Researcher: A phenylalanine on a strand of our target, a DUF6314 domain-containing protein from Chishuiella changwenlii, lies against the helix of a 71-residue minibinder.

The target is: MYTNKPILSFLLGDWTIYREIYSDELLSGQAEGYVTFEESESNSLSYTEKGETYFFDIKKLIPFQKKFLYEFSLDTLTVYFADGVDNGKIYQHYALEDFQNKKVESSEKHFCGNDIYQSYYVIKSDEEFFMKTIINGPKKNFIIDTLFEKVI

The starting binder is: MLILYIETDDYIIRVYLIDRKDGKARYRIYIRPRGSKDEYVKDLILDDDESLESIKRTALTVAKFIPFLVF

A model of the two together, with the target as the first chain:
């Protein structure tokens, strides 16, 4: 049975996303897409994302898709990659107490190579949340801001 | 068919033409970050008259944003 019903229930379902991508603090791209959270196994949600990103420097729409697995425990949320070469690796890890405070910061500090990935959520309303991902490495510095809006 | 081989300080990138259909061309882009055993793959459909320079710039842009832009 689900132990973190309010958070799981909040995420469950379909969302539209709008995303802004900053490279070295300069807006470099914008994306639109859809995300679905579906119940998977006990206390888990499958996350599926599809959309397109417009990159200003090449003036092209680049389609994207990504899958994650959200696994809930009594006091944590662990997000695993669920596709591609990283399948099964931990992407982000959160304390659920922080999620209830409408700001959740990931402590996933080391992800492949020399790049550090940090992500957090900001709950805006019952039908809207924001996810910011900060990527810092020797040769890349990105901020990815994603606004989720509930469908239906 | 391999159409581009790109080496940068950060990546080794290979671009293959997979097929052409209905005025479009499908490309498969393989991206290996230097120092990593992992190789990321992205398929893209572009106009079949896209220049090699444009395809190169596109592959380089995609490489900057792995693993987050769908691979």
């Amino acid at each position: 049975m689900y132990t973190n019903k309010p958070i799981l229930s909040f995420l469950l379902g379909d969302w539209t996303i709008y995303r802004e991508i900053y490279s070295d603090e300069l807006l470099s791209g914008q994306a639109e897409g859809y995300v679905t959270f579906e119940e998977s196994e006990s206390n888990s949600l499958s996350y599926t994302e599809k959309g397109e990103t417009y990159f200003f420097d090449i003036k092209k729409l680049i389609p994207f898709q990504k899958k994650f697995l959200y696994e809930f425990s009594l006091d944590t949320l662990t997000v695993y990659f669920a596709d591609g070469v990283d399948n099964g690796k931990i992407y982000q890890h959160y304390a659920l107490e922080d999620f209830q405070n409408k700001k959740v910061e990931s402590s996933e500090k080391h992800f492949c190579g020399n790049d550090i990935y940090q992500s957090y959520y900001v709950i805006k309303s019952d039908e809207e949340f924001f996810m910011k991902t900060i990527i810092n490495g020797p040769k890349k510095n990105f901020i990815i801001d994603t606004l989720f809006e509930k469908v239906i | 068919m391999l159409i581009l081989y790109i080496e940068t300080d950060d990546y080794i990138i290979r671009v293959y033409l997979i097929d052409r259909k209905d005025g479009k061309a499908r490309y498969r882009i393989y991206i290996r970050p230097r120092g990593s055993k992992d190789e990321y793959v992205k398929d893209l459909i572009l106009d079949d008259d896209e220049s090699l320079e444009s395809i190169k710039r596109t592959a380089l842009t995609v490489a900057k944003f792995i693993p987050f832009l769908v691979f």

Modeller: That is target Phe55. All structures and binding outcomes here are computed predictions, with no laboratory measurement behind them.

Researcher: Round 1 mutates the binder with E39Q, I66F and V70A. Val70 rests on target Phe64 and Gln65; the others make only glancing contact.

Modeller: Predicted binding is about the same, so the starting design remains the incumbent, the best so far and the basis for the next round. Ala70 meets target Lys66 instead, perhaps offsetting the lost packing.

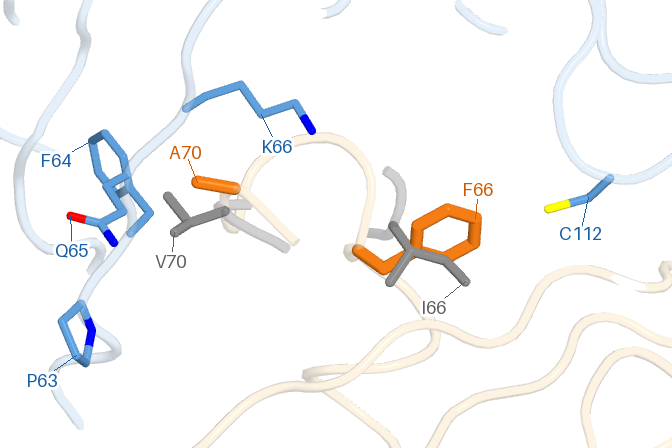
V70A and I66F near target Phe64, Gln65 and Lys66, with old side chains gray, new ones orange and target residues blue. Each close-up shows one of several predicted models, with close polar atoms joined by dashes; the text follows the consensus of the predictions, so the two can differ.

Researcher: What about Y11F with L69F? Tyr11 grazes target Lys140, and helix residue Leu69 lies on target Phe55.

Modeller: Little change is expected. Phe69 also reaches target Thr53, Ile62 and Phe64, so broader contact need not bring a gain.

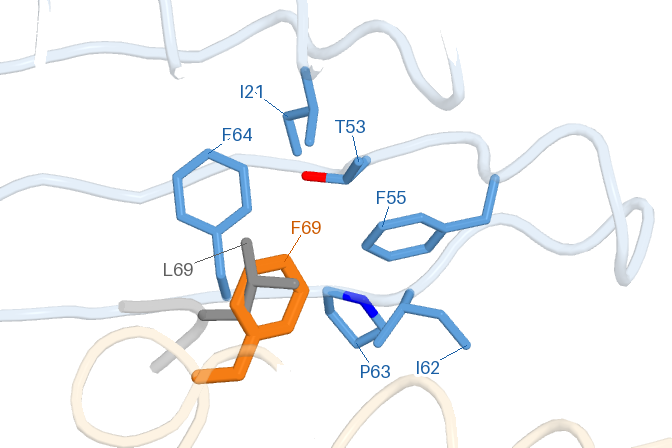
L69F among target Thr53, Phe55, Ile62 and Phe64.

Researcher: Round 3 brings K56R, P67R and F71N. Pro67 touches target Phe81 and Phe111, and its backbone hydrogen-bonds to target Lys66. Lys56 has no steady partner, and Phe71 skims target Gln65 and Gly84.

Modeller: This design is predicted to bind more tightly and becomes the incumbent. Arg67 keeps the backbone bond and adds a salt bridge to target Asp86. That charge pairing is a plausible cause, though no mutation is isolated.

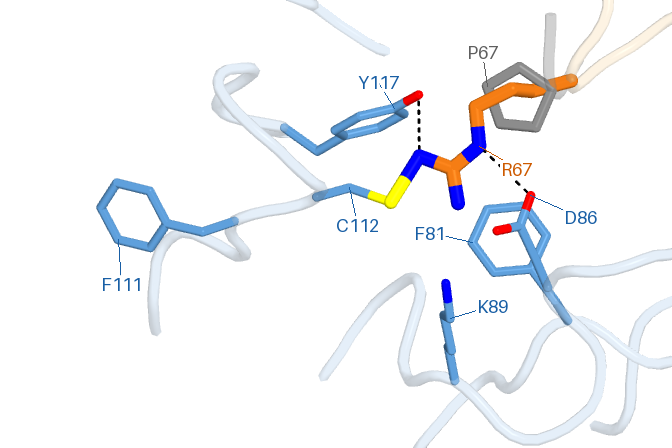
P67R beside target Phe81, Asp86 and Phe111.

Researcher: And D38Y, Y40W and L44I? Asp38 and Tyr40 sit on target Val85, bonding to target Lys89 and Asp86 respectively. Leu44 touches target Ile62.

Modeller: The prediction hardly moves. Both new rings cover Val85, but those bonds and the Ile62 contact disappear. Removing the repulsion between binder Asp38 and target Asp86 may compensate.

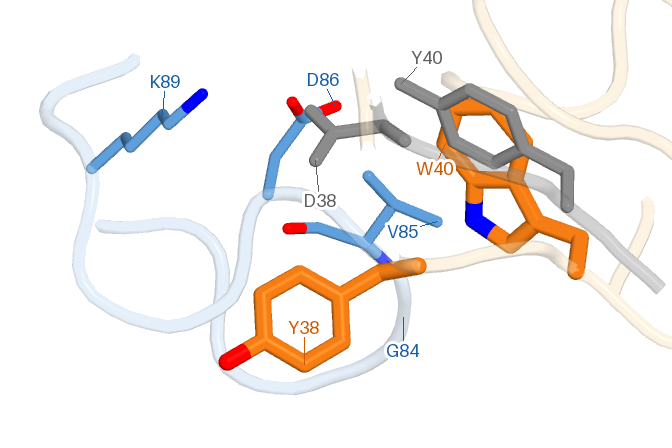
Y40W and D38Y by target Val85, Asp86 and Lys89.

Researcher: Round 5 pairs T8N with K42H. Thr8 has no steady contact, while strand residue Lys42 hydrogen-bonds to the backbone of target Pro63.

Modeller: The pair is expected to hurt. His42 rests against Pro63 without that bond, and binder Tyr11 loses one to target Lys140. Either loss could matter.

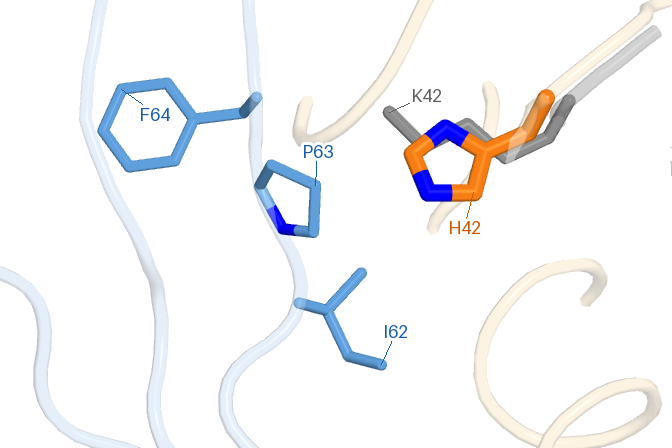
K42H beside target Ile62, Pro63 and Phe64.

Researcher: How do E50A, L69F and N71H fare? Loop residue Glu50 forms a salt bridge with target Lys60. Leu69 now touches target Phe55, Ile62 and Phe64, and Asn71 brushes target Gln65 and Asp83.

Modeller: Weaker binding is predicted. Ala50 and His71 have no steady contacts, and Phe69 misses Ile62. Since L69F is tolerated in round 2, the lost bridge is a likelier suspect.

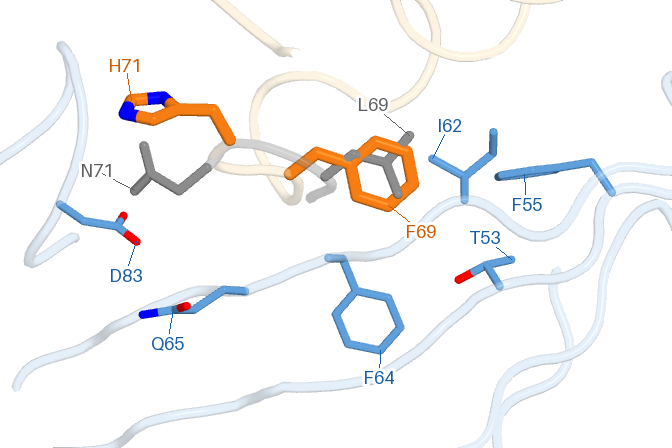
L69F and N71H near target Phe55, Phe64, Gln65 and Asp83.

Researcher: Round 7 changes the helix with R57F and T61L. Arg57 grazes target Ile58, while Thr61 sits against it and target Phe55.

Modeller: These are expected to hurt. The new residues keep those partners, but binder Phe68 loses target Ile144 and binder Leu69 loses Phe55. Extra bulk may unsettle the helix.

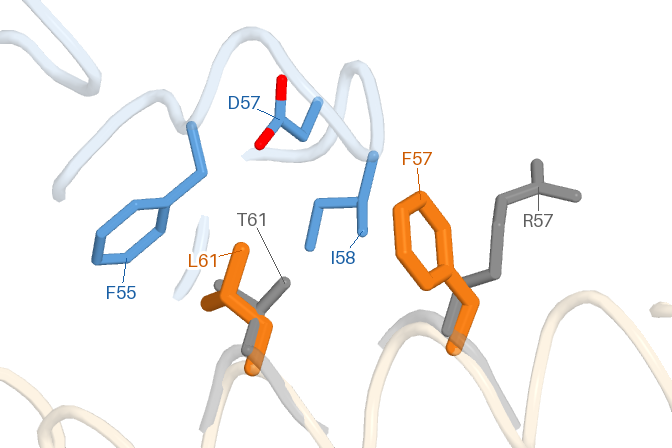
T61L and R57F by target Phe55, Asp57 and Ile58.

Researcher: Next come E50Y and K64L. Glu50 pairs with target Lys60, and Lys64 lies on target Phe142.

Modeller: The design is predicted to bind far more weakly. Tyr50 meets target Ile58 and Leu64 reaches target Ile135, Phe142 and Ile144, but the binder shifts. Losing the salt bridges to target Lys60 and Lys89 may outweigh the added packing.

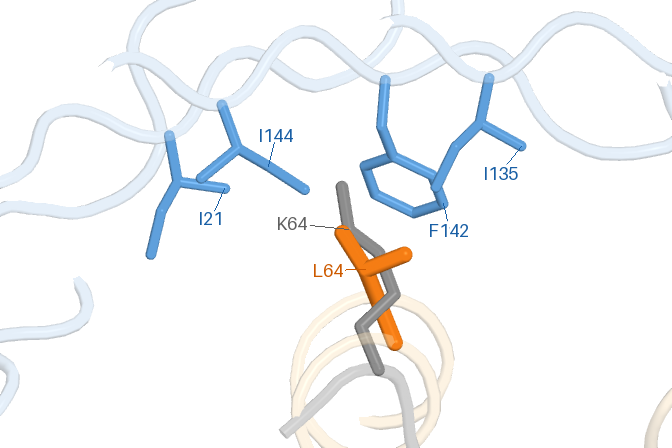
K64L near target Ile135, Phe142 and Ile144, with the old binder laid onto the new pose.

Researcher: Round 9 has L44I and L69E. Both leucines touch target Ile62, and Leu69 also meets target Phe55 and Phe64.

Modeller: Binding is expected to weaken. Ile44 loses steady contact and Glu69 retains only Phe64. L44I is tolerated in round 4, which points to the cost of placing a charge against this oily patch.

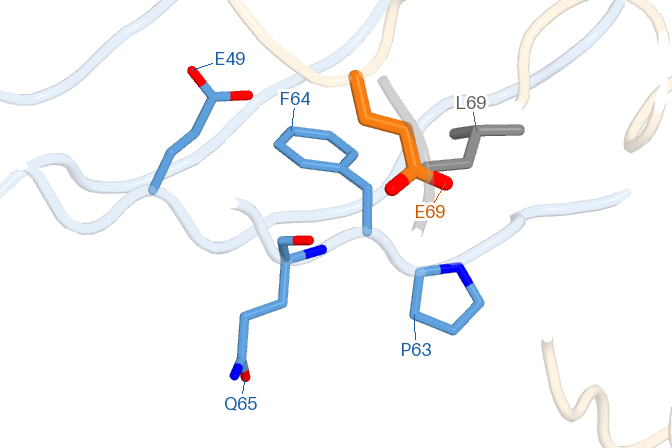
L69E near target Pro63, Phe64 and Gln65, with the old binder overlaid on the new pose.

Researcher: What of K42W, V70Y and N71R? Lys42 bonds to target Pro63, Val70 now contacts target Lys66, and Asn71 skims target Gln65 and Asp83.

Modeller: They are expected to hurt badly. The larger side chains find packing, but the Pro63 bond goes, as does binder Asp38's bridge to target Lys89. Crowding is possible, though no single mutation can be blamed.

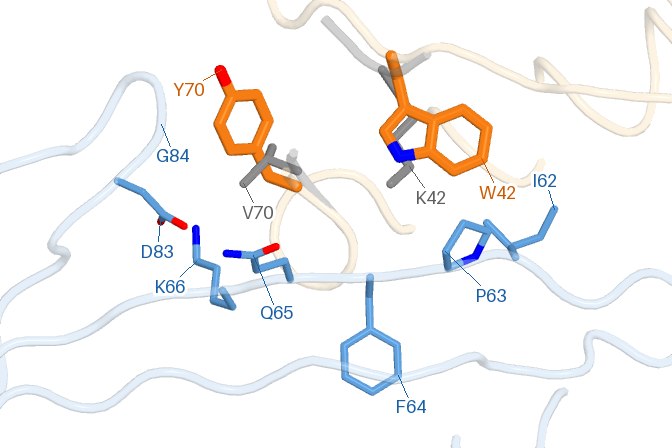
V70Y and K42W around target Ile62, Pro63, Lys66 and Gly84.

Researcher: Round 11 combines D38Y, T58S and V70I. Asp38 meets target Val85 and Lys89, Thr58 meets target Ile58, and Val70 meets target Lys66.

Modeller: This one is predicted to bind more weakly, although Ile70 reaches target Phe55 and Phe64. Tyr38 cannot form the salt bridge, and Ser58 only grazes Ile58, perhaps for want of threonine's methyl group.

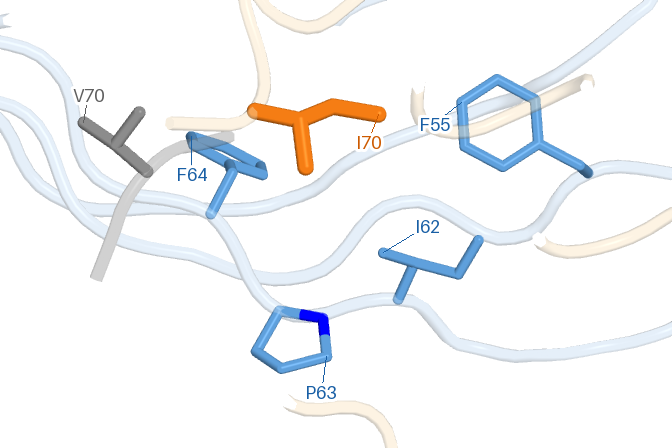
V70I near target Phe55 and Phe64, with the old binder superposed on the new pose.

Researcher: And E50A with F65L? Glu50 pairs with target Lys60, while helix residue Phe65 nestles among target Ile21, Phe55 and Phe142.

Modeller: Much weaker binding is predicted. The bridge vanishes again. Leu65 keeps the same neighbours, but may fill the space less well than a ring.

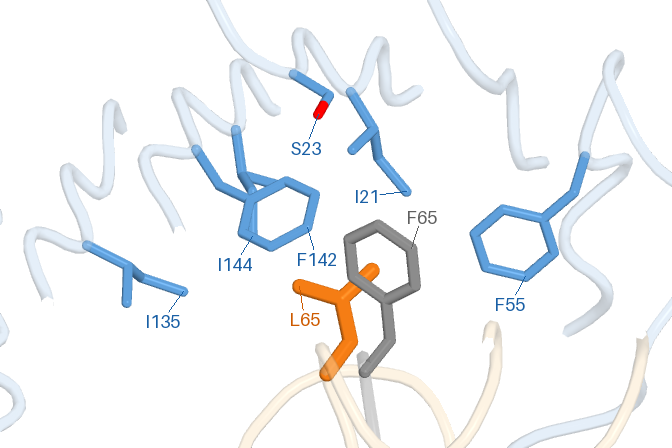
F65L among target Ile21, Phe55 and Phe142.

Researcher: Round 13 tries L46V, F65Y and N71S. Leu46 leans on target Lys60, Phe65 occupies that same patch, and Asn71 makes only light contact.

Modeller: Expected binding stays about level. Val46 and Ser71 scarcely reach the target, while Tyr65 keeps the phenylalanine's partners, suggesting that either ring suits the site.

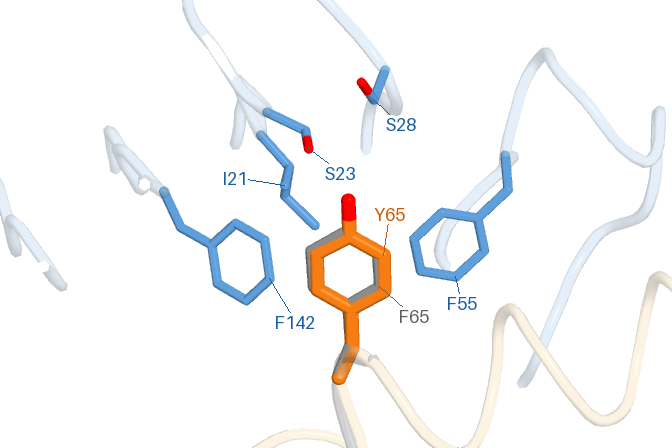
F65Y among target Ile21, Ser23, Phe55 and Phe142.

Researcher: What happens with F65S and L69V? Both old residues lie against target Phe55 and its hydrophobic neighbours.

Modeller: The pair is expected to hurt greatly. Both replacements merely brush Phe55, probably being too short to cover the patch. Binder Arg67 also loses its bridge to target Asp86.

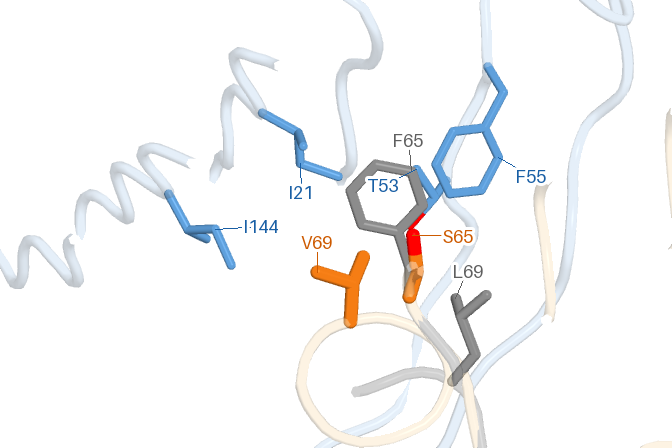
L69V and F65S near target Ile21 and Phe55, with the old binder laid onto the new pose.

Researcher: Round 15 has P33E and K42H. Strand residue Pro33 lacks a steady partner, and Lys42 bonds to the backbone of target Pro63.

Modeller: Tighter binding is predicted, and both mutations join the incumbent. Glu33 forms a salt bridge with target Lys140, while His42 both touches Pro63 and keeps the bond. Given the setback with K42H in round 5, Glu33 may drive the gain, or histidine's value may depend on context.

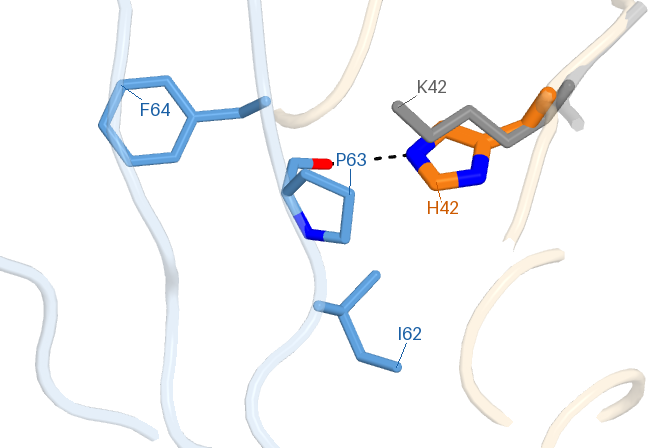
K42H against target Ile62, Pro63 and Phe64.

Researcher: Then E33V and H42F, replacing those partners of target Lys140 and Pro63?

Modeller: No real change is expected. The bridge and hydrogen bond go, while Phe42 covers target Ile62 and Pro63. Packing may compensate, so neither polar link looks indispensable.

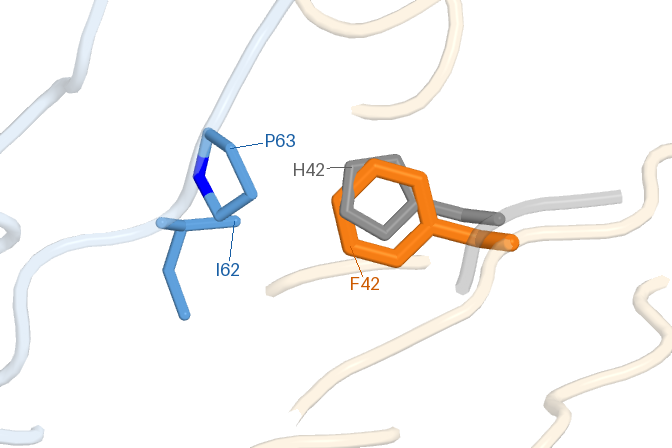
H42F beside target Ile62 and Pro63.

Researcher: Round 17 brings Y40R and F68L. Tyr40 rests on target Val85, and binder Phe68 on target Ile135, Phe142 and Ile144.

Modeller: Together they are expected to help, and both are kept. Arg40 retains Val85 and forms a salt bridge with target Asp86, while Leu68 settles against target Ile21 and Ile144. Charge pairing, a better fit or both could be responsible.

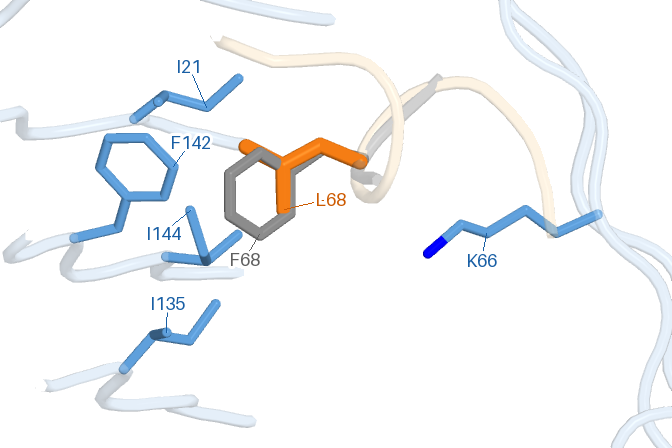
F68L among target Ile21, Ile135, Phe142 and Ile144.

Researcher: Which design is best overall?

Modeller: That one, carrying P33E, Y40R, K42H, K56R, P67R, F68L and F71N. It is predicted to bind far more tightly than the start, with a confidently modelled interface.

Its sequence is: MLILYIETDDYIIRVYLIDRKDGKARYRIYIRERGSKDERVHDLILDDDESLESIRRTALTVAKFIRLLVN

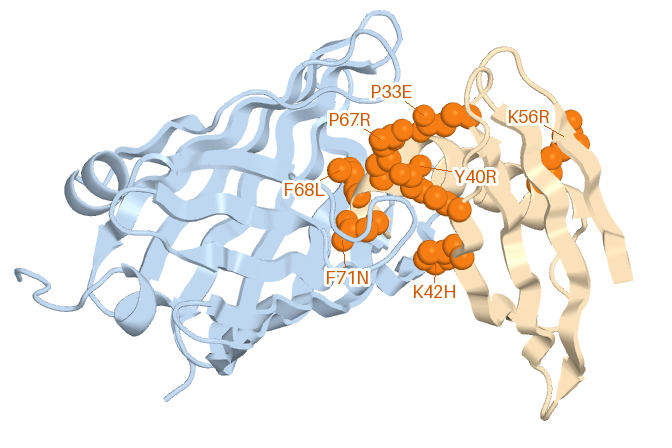
The final complex, with the target pale blue, the binder pale orange and side chains that differ from the start as orange spheres.

Researcher: So what does this target want from a binder?

Modeller: The predictions favor hydrophobic cover around target Phe55: an aromatic ring at binder position 65 and leucine or phenylalanine at 69, with Leu68 alongside in the best design. Around that core they favor complementary charges, with binder Glu50 facing target Lys60 and an arginine facing target Asp86, supplied finally by position 40. Binder position 42 accepts histidine or phenylalanine against target Pro63.

They disfavor shrinking 65 and 69 together, putting an acid at 69, removing Glu50, or combining bulky replacements at 57 and 61 or at 42, 70 and 71. Because the mutations come in groups, each preference remains an inference.